Mutating a minibinder against a DUF1036 domain-containing protein

Our target was a DUF1036 domain-containing protein from Rhodospirillales.

Target sequence: MKIRSVAMAALTVAGVATVTAPAFAEYKVCNKTKQTTSVAVGYYDDKTPDGVENGVWVSEGWWNVDPGKCATPITGPLKVRYVYVYAEHPDGTGWTGENPFCVKDAEFTIRGNENCERRGFASKNFSEVDTGAEAKSYTTNLTDD

Starting binder sequence: VKSLPGLDYDSEAEFEAALAGFELTDDEREMIERVRAGRFSEEEVREFLIRAMATTTDPERFHELRRLLWAAVRRARRRRQ

Co-folded model of the target and the binder:
């Protein structure tokens, strides 16, 4: 017999099951500007394939975020304190930092942040974002000025 | 071109405590000592950090190293004035 043991129903009551709900600790980017913004994110992936001892820096893009809208580039759970973000408007202005990652002019997930041009990619400098110590949701707001 | 806000230390005492509590490798110690003595270029610091980023196995430690090193650079710059 397959039961959805909906423990919650049982207890509701009292609400006492302090069930730790799954945390959806997401990373969100909201465009508070008047132009569409193309967003890429970077992060360290510590899932090591057999025979590889180090993790790898990964970049992903693009999320095209209209004025007043948000995207959720990392749906969670967010398990890293530092995330990296690059964003630009169609006119070439935007947000940069000092942390290089590879990108390309299409939807991408790129593993490794070195030798971008040799690998047929471009390199962009991402800003680091401190999302805090514990798996919590975090939002970066991109603003004019 | 805009940057997102960076982090620095609120005081010299906080910076010195953070630096003293950080277990540096020999190469990292040498770089910080050169910076504090004014014997550096910002390009050298940037290249050092790019290599550290590419080889790290502990990204949170890498972030703290980066924070310490740029804080040292900012302090060395103020002394040059």
């Amino acid at each position: 017999m397959k039961i959805r043991s909906v423990a919650m129903a049982a207890l509701t009551v009292a609400g006492v099951a302090t069930v730790t709900a799954p945390a959806f600790a997401e990373y969100k980017v909201c465009n508070k500007t008047k132009q569409t913004t193309s967003v890429a994110v970077g992060y360290y992936d510590d899932k090591t394939p057999d025979g590889v001892e180090n993790g790898v820096w990964v970049s992903e893009g693009w999320w095209n975020v209209d004025p007043g809208k948000c995207a959720t580039p990392i749906t969670g759970p967010l398990k890293v304190r530092y995330v990296y973000v690059y964003a630009e408007h169609p006119d070439g202005t935007g947000w940069t930092g000092e942390n290089p990652f590879c990108v390309k002019d299409a939807e991408f997930t790129i593993r490794g942040n070195e030798n971008c041009e040799r690998r047929g990619f471009a390199s962009k400098n991402f800003s680091e974002v401190d999302t805090g110590a514990e798996a919590k949701s975090y939002t970066t707001n991109l603003t004019d000025d | 071109v805009k940057s997102l806000p960076g982090l620095d230390y609120d005081s010299e005492a906080e910076f010195e405590a953070a630096l003293a509590g950080f277990e540096l490798t020999d190469d990292e110690r040498e770089m910080i000592e050169r910076v504090r003595a004014g014997r550096f270029s910002e390009e050298e610091v940037r290249e050092f950090l790019i290599r550290a980023m590419a080889t790290t196995t502990d990204p949170e430690r890498f972030h703290e190293l980066r924070r310490l090193l740029w804080a040292a650079v900012r302090r060395a710059r103020r002394r040059r004035q």

Every structure and every effect on binding described here was computed, not measured.

Round 1 was L4T. In the binder's N-terminal loop, L4 rested against the target's W95, S127 and T140. Following L4T, predicted binding was reduced, and we kept the starting design. The variant could not be placed reliably on the target. Threonine is shorter and more polar than leucine, so it probably covered the tryptophan less well.

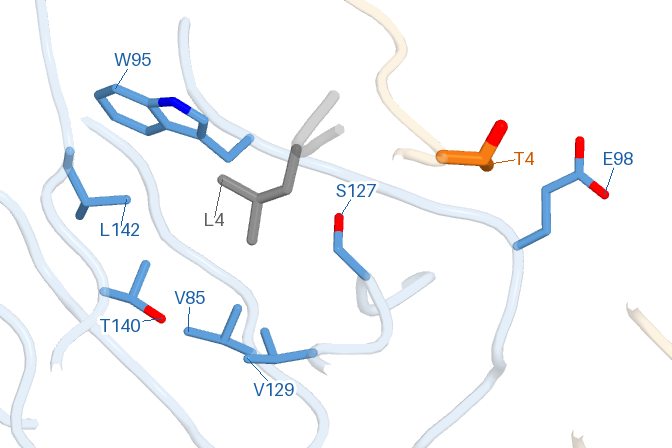
L4T overlaid on the earlier pose near target W95, S127 and T140, with the old side chain gray, the new one orange and target residues blue. Each close-up shows one of several predicted models, with close polar atoms joined by dashes; only those that persist from model to model count as bonds in the text.

Round 2 was R66E, in helix 4, where the arginine formed a salt bridge with target E128. With R66E in place, predicted binding fell steeply, and the mutation was dropped. No dependable pose emerged. The likely trouble was a negative charge brought close to the target's E128 and E98.

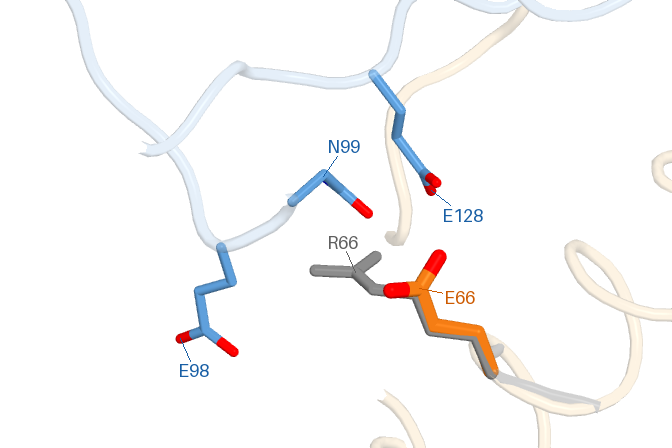
R66E overlaid on the earlier pose, with target E98, N99 and E128.

Round 3 took the same arginine, still paired with target E128, and made R66M. This rendered the binder stickier in the prediction and gave us a new best design so far. M66 made no lasting contact itself, but binder L49 and M53 settled against target P100 and binder T57 reached target E53, while binder P59 left target W57. So the salt bridge was dispensable, and a neutral residue may have let the helices seat better.

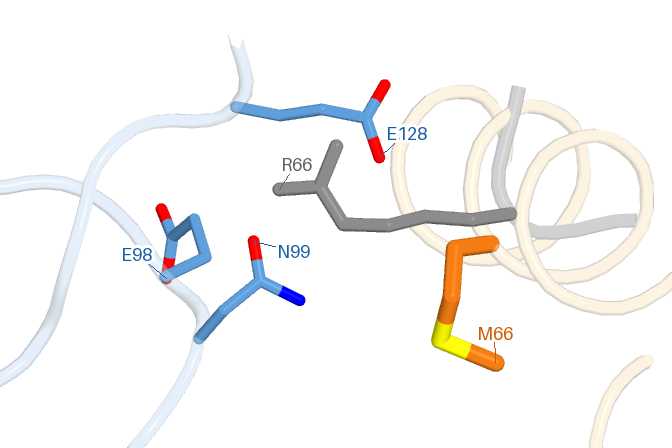
R66M beside target E98, N99 and E128.

Round 4 combined P5I and H63K. The loop residue P5 only grazed target E128, while H63, in helix 4, packed against and hydrogen-bonded to target Y82 and E128. What the pair did to predicted binding was weaken it greatly, so neither stayed. There was no trustworthy pose to inspect. Lysine may have fitted poorly against the tyrosine, or the loop may have needed proline's stiffness.

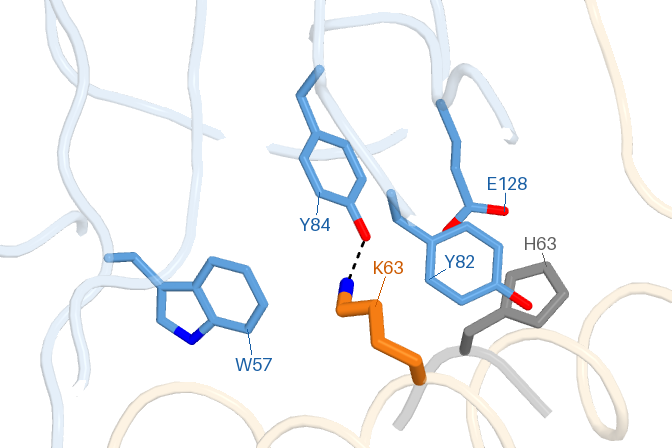
H63K among target W57, Y82, Y84 and E128.

Round 5 brought R46F and T55D, both in helix 3. R46 hydrogen-bonded to target S123 and N125, and T55 brushed target N54. When introduced into this binder, they had little effect on predicted binding and were not kept. F46 lay against target E98 and N125, D55 stayed peripheral, and binder R74 gained a salt bridge to target E98. The new contacts perhaps made up for the lost hydrogen bonds.

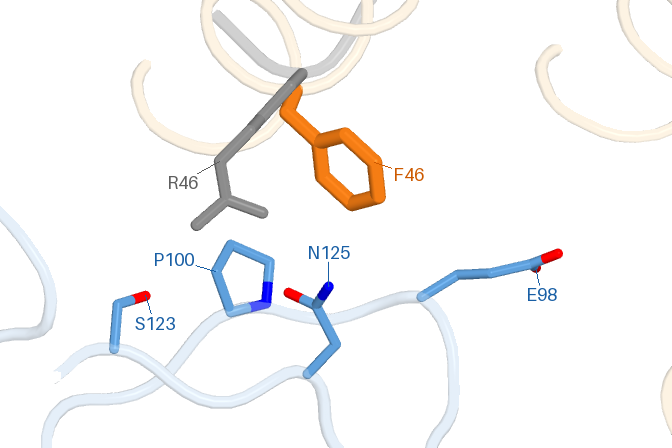
R46F with target E98, P100, S123 and N125.

Round 6 paired V1S with M66S. At the binder's tip, V1 leaned on target T96, while M66 had no stable partner. Following these mutations, predicted binding was enhanced, and both entered the best design so far. S1 still met target T96, and S66 lightly touched target N99. Binder P59 regained target W57, though binder L49 and M53 left target P100. Small polar residues may suit these seemingly exposed spots, but we cannot credit either serine alone.

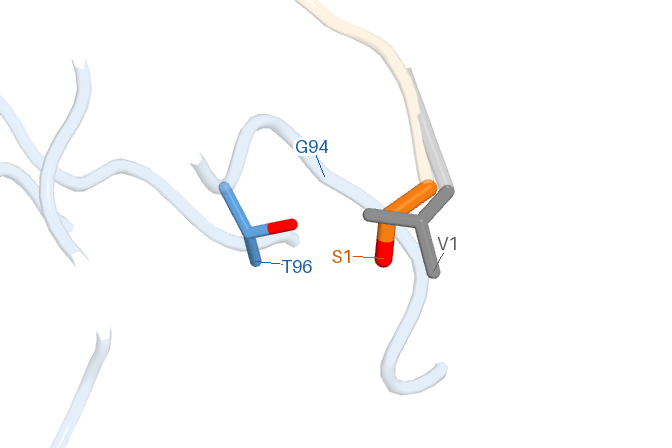
V1S next to target G94 and T96.

Round 7 made E64P and R74Q in helix 4. E64 skimmed target Y82, and R74 formed a salt bridge with target E98. With these in place, predicted binding fell, and we set them aside. P64 had no steady contact, Q74 hardly reached target E98, and binder P59 again lost target W57. A proline tends to distort a helix, and glutamine cannot pair charges, so either could have been responsible.

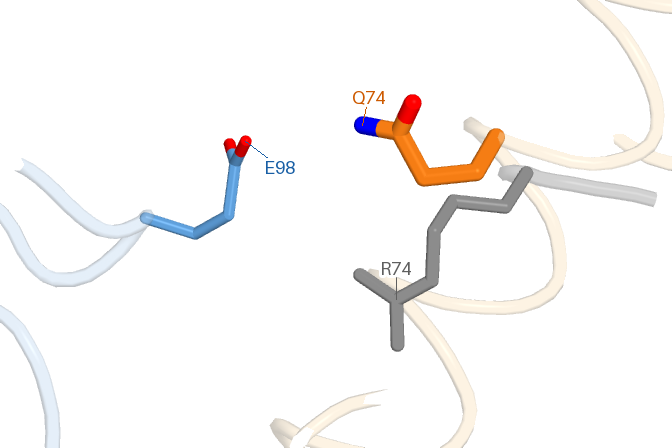
R74Q and target E98.

Round 8 was F62Y with H63L, also in helix 4. F62 packed against target W57, and H63 against target Y82 and E128. The pair rendered the binder less sticky in the prediction and was discarded. Yet Y62 added a hydrogen bond to target N99, and L63 added packing with target Y84. Elsewhere, binder K2, I50 and M53 lost contact with target T143, E114 and N113, respectively. The local gains may have come at the price of a poorer overall fit.

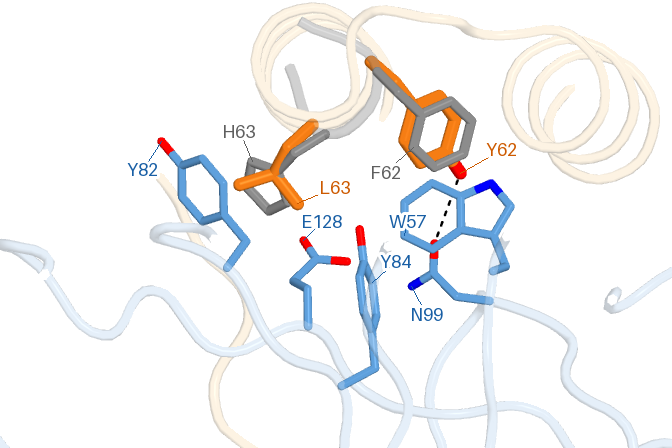
H63L and F62Y with target W57, Y82, Y84, N99 and E128.

Round 9 combined M53V and P59K. From helix 3, M53 lay against target W57, F101 and N113, and its backbone hydrogen-bonded to that tryptophan. P59, at the start of helix 4, sat against target Y44 and W57. What these mutations did to predicted binding was weaken it severely, and both were dropped. No reliable pose was found. Valine probably lacked methionine's reach, and lysine may have been too long and charged for the proline's niche.

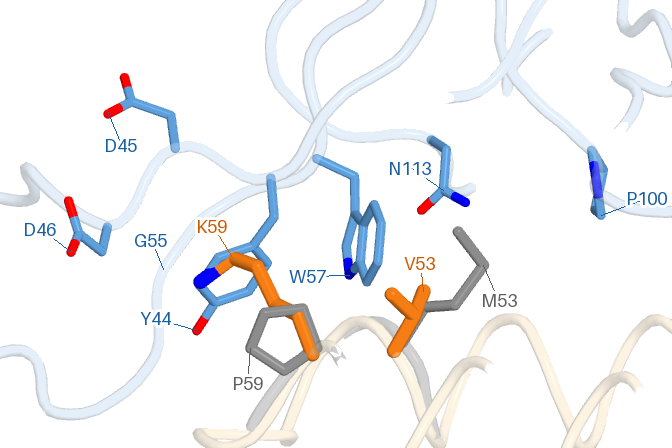
M53V and P59K overlaid on the earlier pose, with target Y44, W57, P100 and N113.

Round 10 was P59A with R74H. Again, P59 touched target Y44 and W57, and R74 paired with target E98. When introduced, the mutations impaired predicted binding, so we moved on without them. A59 held target Y44 but lost W57, H74 made no steady contact, and binder M53 lost target N113. Alanine likely offered too little surface for both aromatic rings, though the missing salt bridge could also explain the drop.

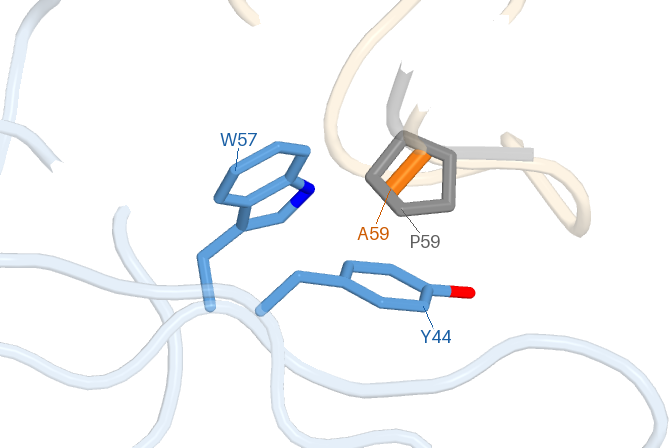
P59A beside target Y44 and W57.

Round 11 made E60D and H63S in helix 4. Both old residues packed against target Y82, and H63 also met target E128. Following this pair, predicted binding was greatly enhanced, and it became the best design so far. D60 packed against target R81 and hydrogen-bonded to its backbone. S63 kept target Y82 and hydrogen-bonded to Y84. Binder L7 reached target Y82, and binder R46 and I50 reached target P100 and N113, although a few contacts went, including the backbone bond from binder M53 to target W57. Shorter polar side chains plausibly let the helix nestle closer, but neither mutation was tested alone.

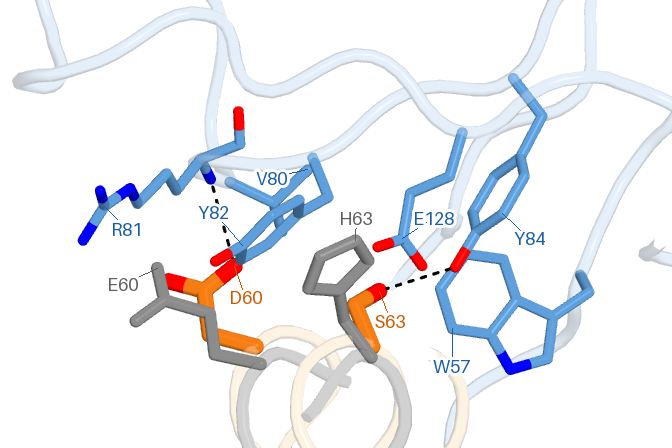
H63S and E60D with target R81, Y82, Y84 and E128.

Round 12 was L7D with R67K. The loop residue L7 lay across target Y82, E128 and D130, while R67, in helix 4, grazed target Y82 and E128. With these in place, predicted binding stayed about level, and they were not adopted. D7 lost its contacts, and K67 remained marginal. Binder T56 lost hydrogen bonds to the target while binder K2 and M53 regained theirs, which may have evened things out.

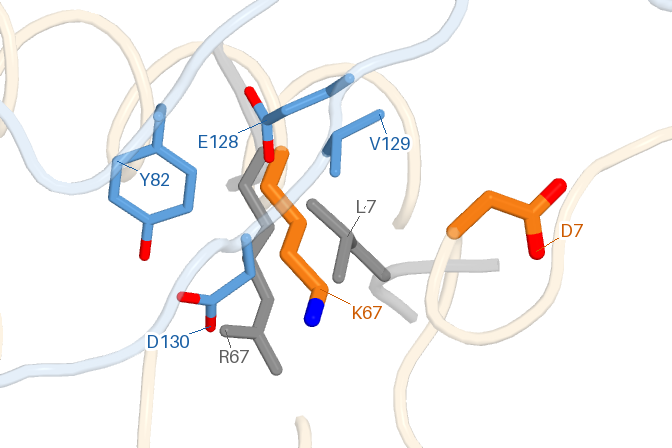
L7D and R67K with target Y82, E128 and D130.

Round 13 paired P59F with R67L. P59 now nestled among target Y44, W57 and V80, and R67 just reached target Y82 and E128. The pair rendered the binder far less sticky in the prediction and was rejected. It gave no credible pose. Phenylalanine was probably too large for the niche. Lysine, alanine and phenylalanine at 59 had all accompanied predicted losses, which suggested that proline fitted specially well, though each came with a second mutation.

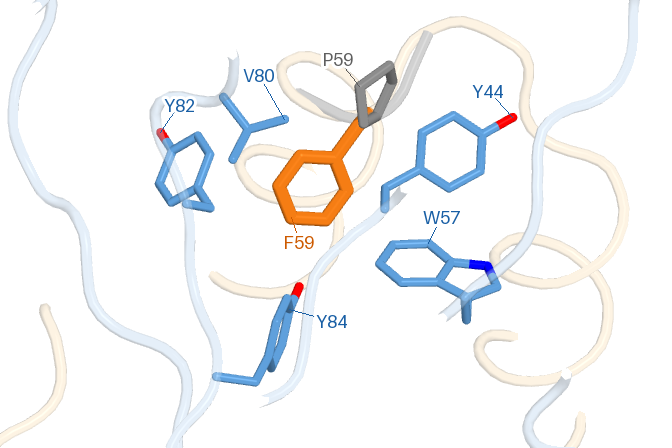
P59F among target Y44, W57, V80, Y82 and Y84.

Round 14 combined S3E and E64I. The loop residue S3 brushed target W95, while E64 now packed against target Y82 and hydrogen-bonded to it. What they did to predicted binding was weaken it sharply, and neither was retained. E3 still only brushed the tryptophan, but I64 made no lasting contact. Binder L7 also left target Y82 and E128, and binder R46 left target P100. Isoleucine cannot accept a hydrogen bond from tyrosine, making it the likelier culprit.

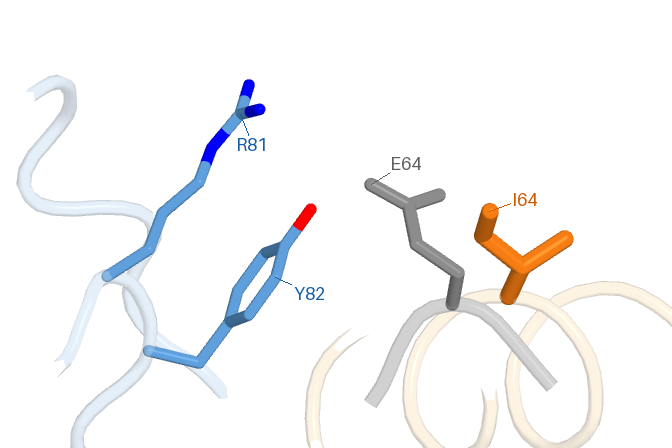
E64I near target R81 and Y82.

Round 15 was K2R with I50T. K2 paired its backbone with target G94 and T96, packed against G94 and W95, hydrogen-bonded to H89 and formed a salt bridge with D144. I50, in helix 3, met target P100, N113 and E114. When introduced, these mutations had essentially no effect on predicted binding, and we left them out. R2 kept the backbone pairing and moved the salt bridge to target D145, while T50 lost only target P100. Either positive residue could apparently serve the target's acidic tail.

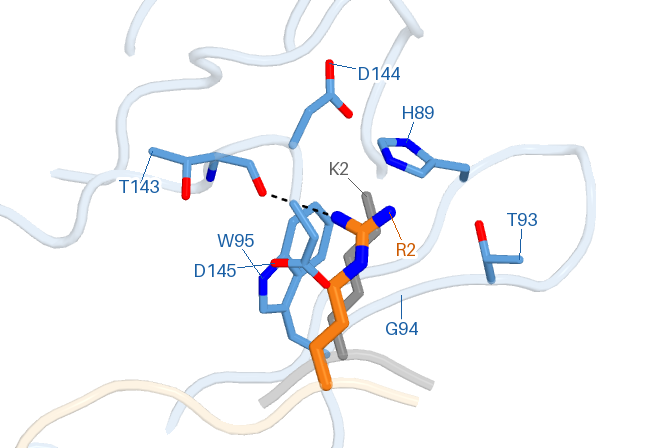
K2R with target H89, G94, W95, D144 and D145.

Round 16 was M53F alone, where the methionine touched target W57, F101 and N113. Following M53F, predicted binding was largely unaltered, and methionine stayed. F53 kept those partners and added target N99, while binder I50 lost target N113. This spot seemed to accept another large hydrophobic side chain without rewarding it.

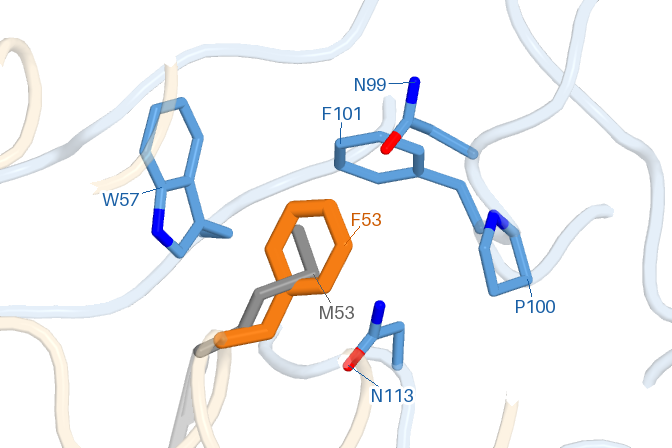
M53F among target W57, N99, F101 and N113.

Round 17 made M53T and D60W. M53 had those same contacts, and D60 lay against target R81, bonded to its backbone. With these in place, predicted binding fell dramatically, and both were abandoned. The binder had no convincing pose. Threonine, like valine earlier, may have underfilled position 53, while tryptophan could have crowded target R81 and sacrificed the hydrogen bond.

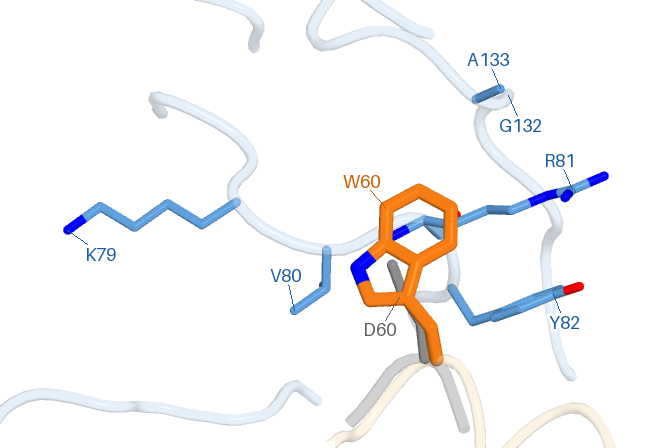
D60W near target V80, R81 and Y82.

Round 18 paired S1A with S3A. S1 lightly touched target G94 and T96, and S3 target W95. The pair rendered the binder about as sticky as before in the prediction and was not taken forward. A1 kept the faint contacts, A3 had no steady one, and binder A54 picked up target E114. Neither hydroxyl group appeared to matter much.

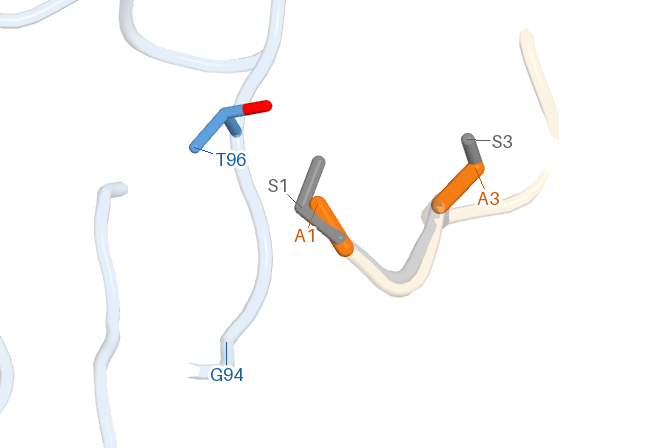
S1A and S3A with target G94 and T96.

The best design overall was therefore the one from round 11, carrying V1S, E60D, H63S and R66S. It was predicted to bind far better than the starting design, with a confidently modelled interface.

Final binder sequence: SKSLPGLDYDSEAEFEAALAGFELTDDEREMIERVRAGRFSEEEVREFLIRAMATTTDPDRFSELSRLLWAAVRRARRRRQ

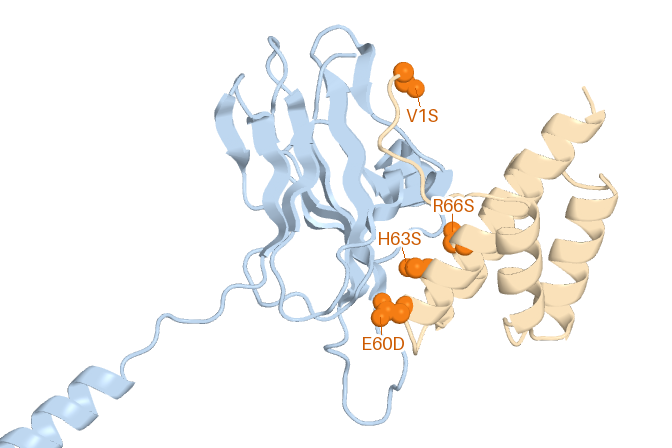
The whole final complex, with the target pale blue, the binder pale orange and the side chains that differ from the start as orange spheres.

So what did this target want? Remembering that most mutations came in pairs, the predictions favored a binder loop running along target G94 to T96, with a positive residue at 2 and leucine at 4 against target W95. Around target W57, they favored a large hydrophobic residue at binder position 53 and proline at 59, with F62 alongside. At target R81, Y82 and Y84, they favored short polar residues, the binder's D60 and S63, together with its hydrogen-bonding E64. A neutral residue did best at 66, and arginine at 74 seemed worth keeping opposite target E98.

Binder positions 1, 3, 7 and 50 looked more forgiving. The predictions argued against threonine at 4 and glutamate at 66 and, less directly, against short branched residues at 53, any tested replacement for P59, bulk at 60, lysine or leucine at 63, and proline or isoleucine at 64.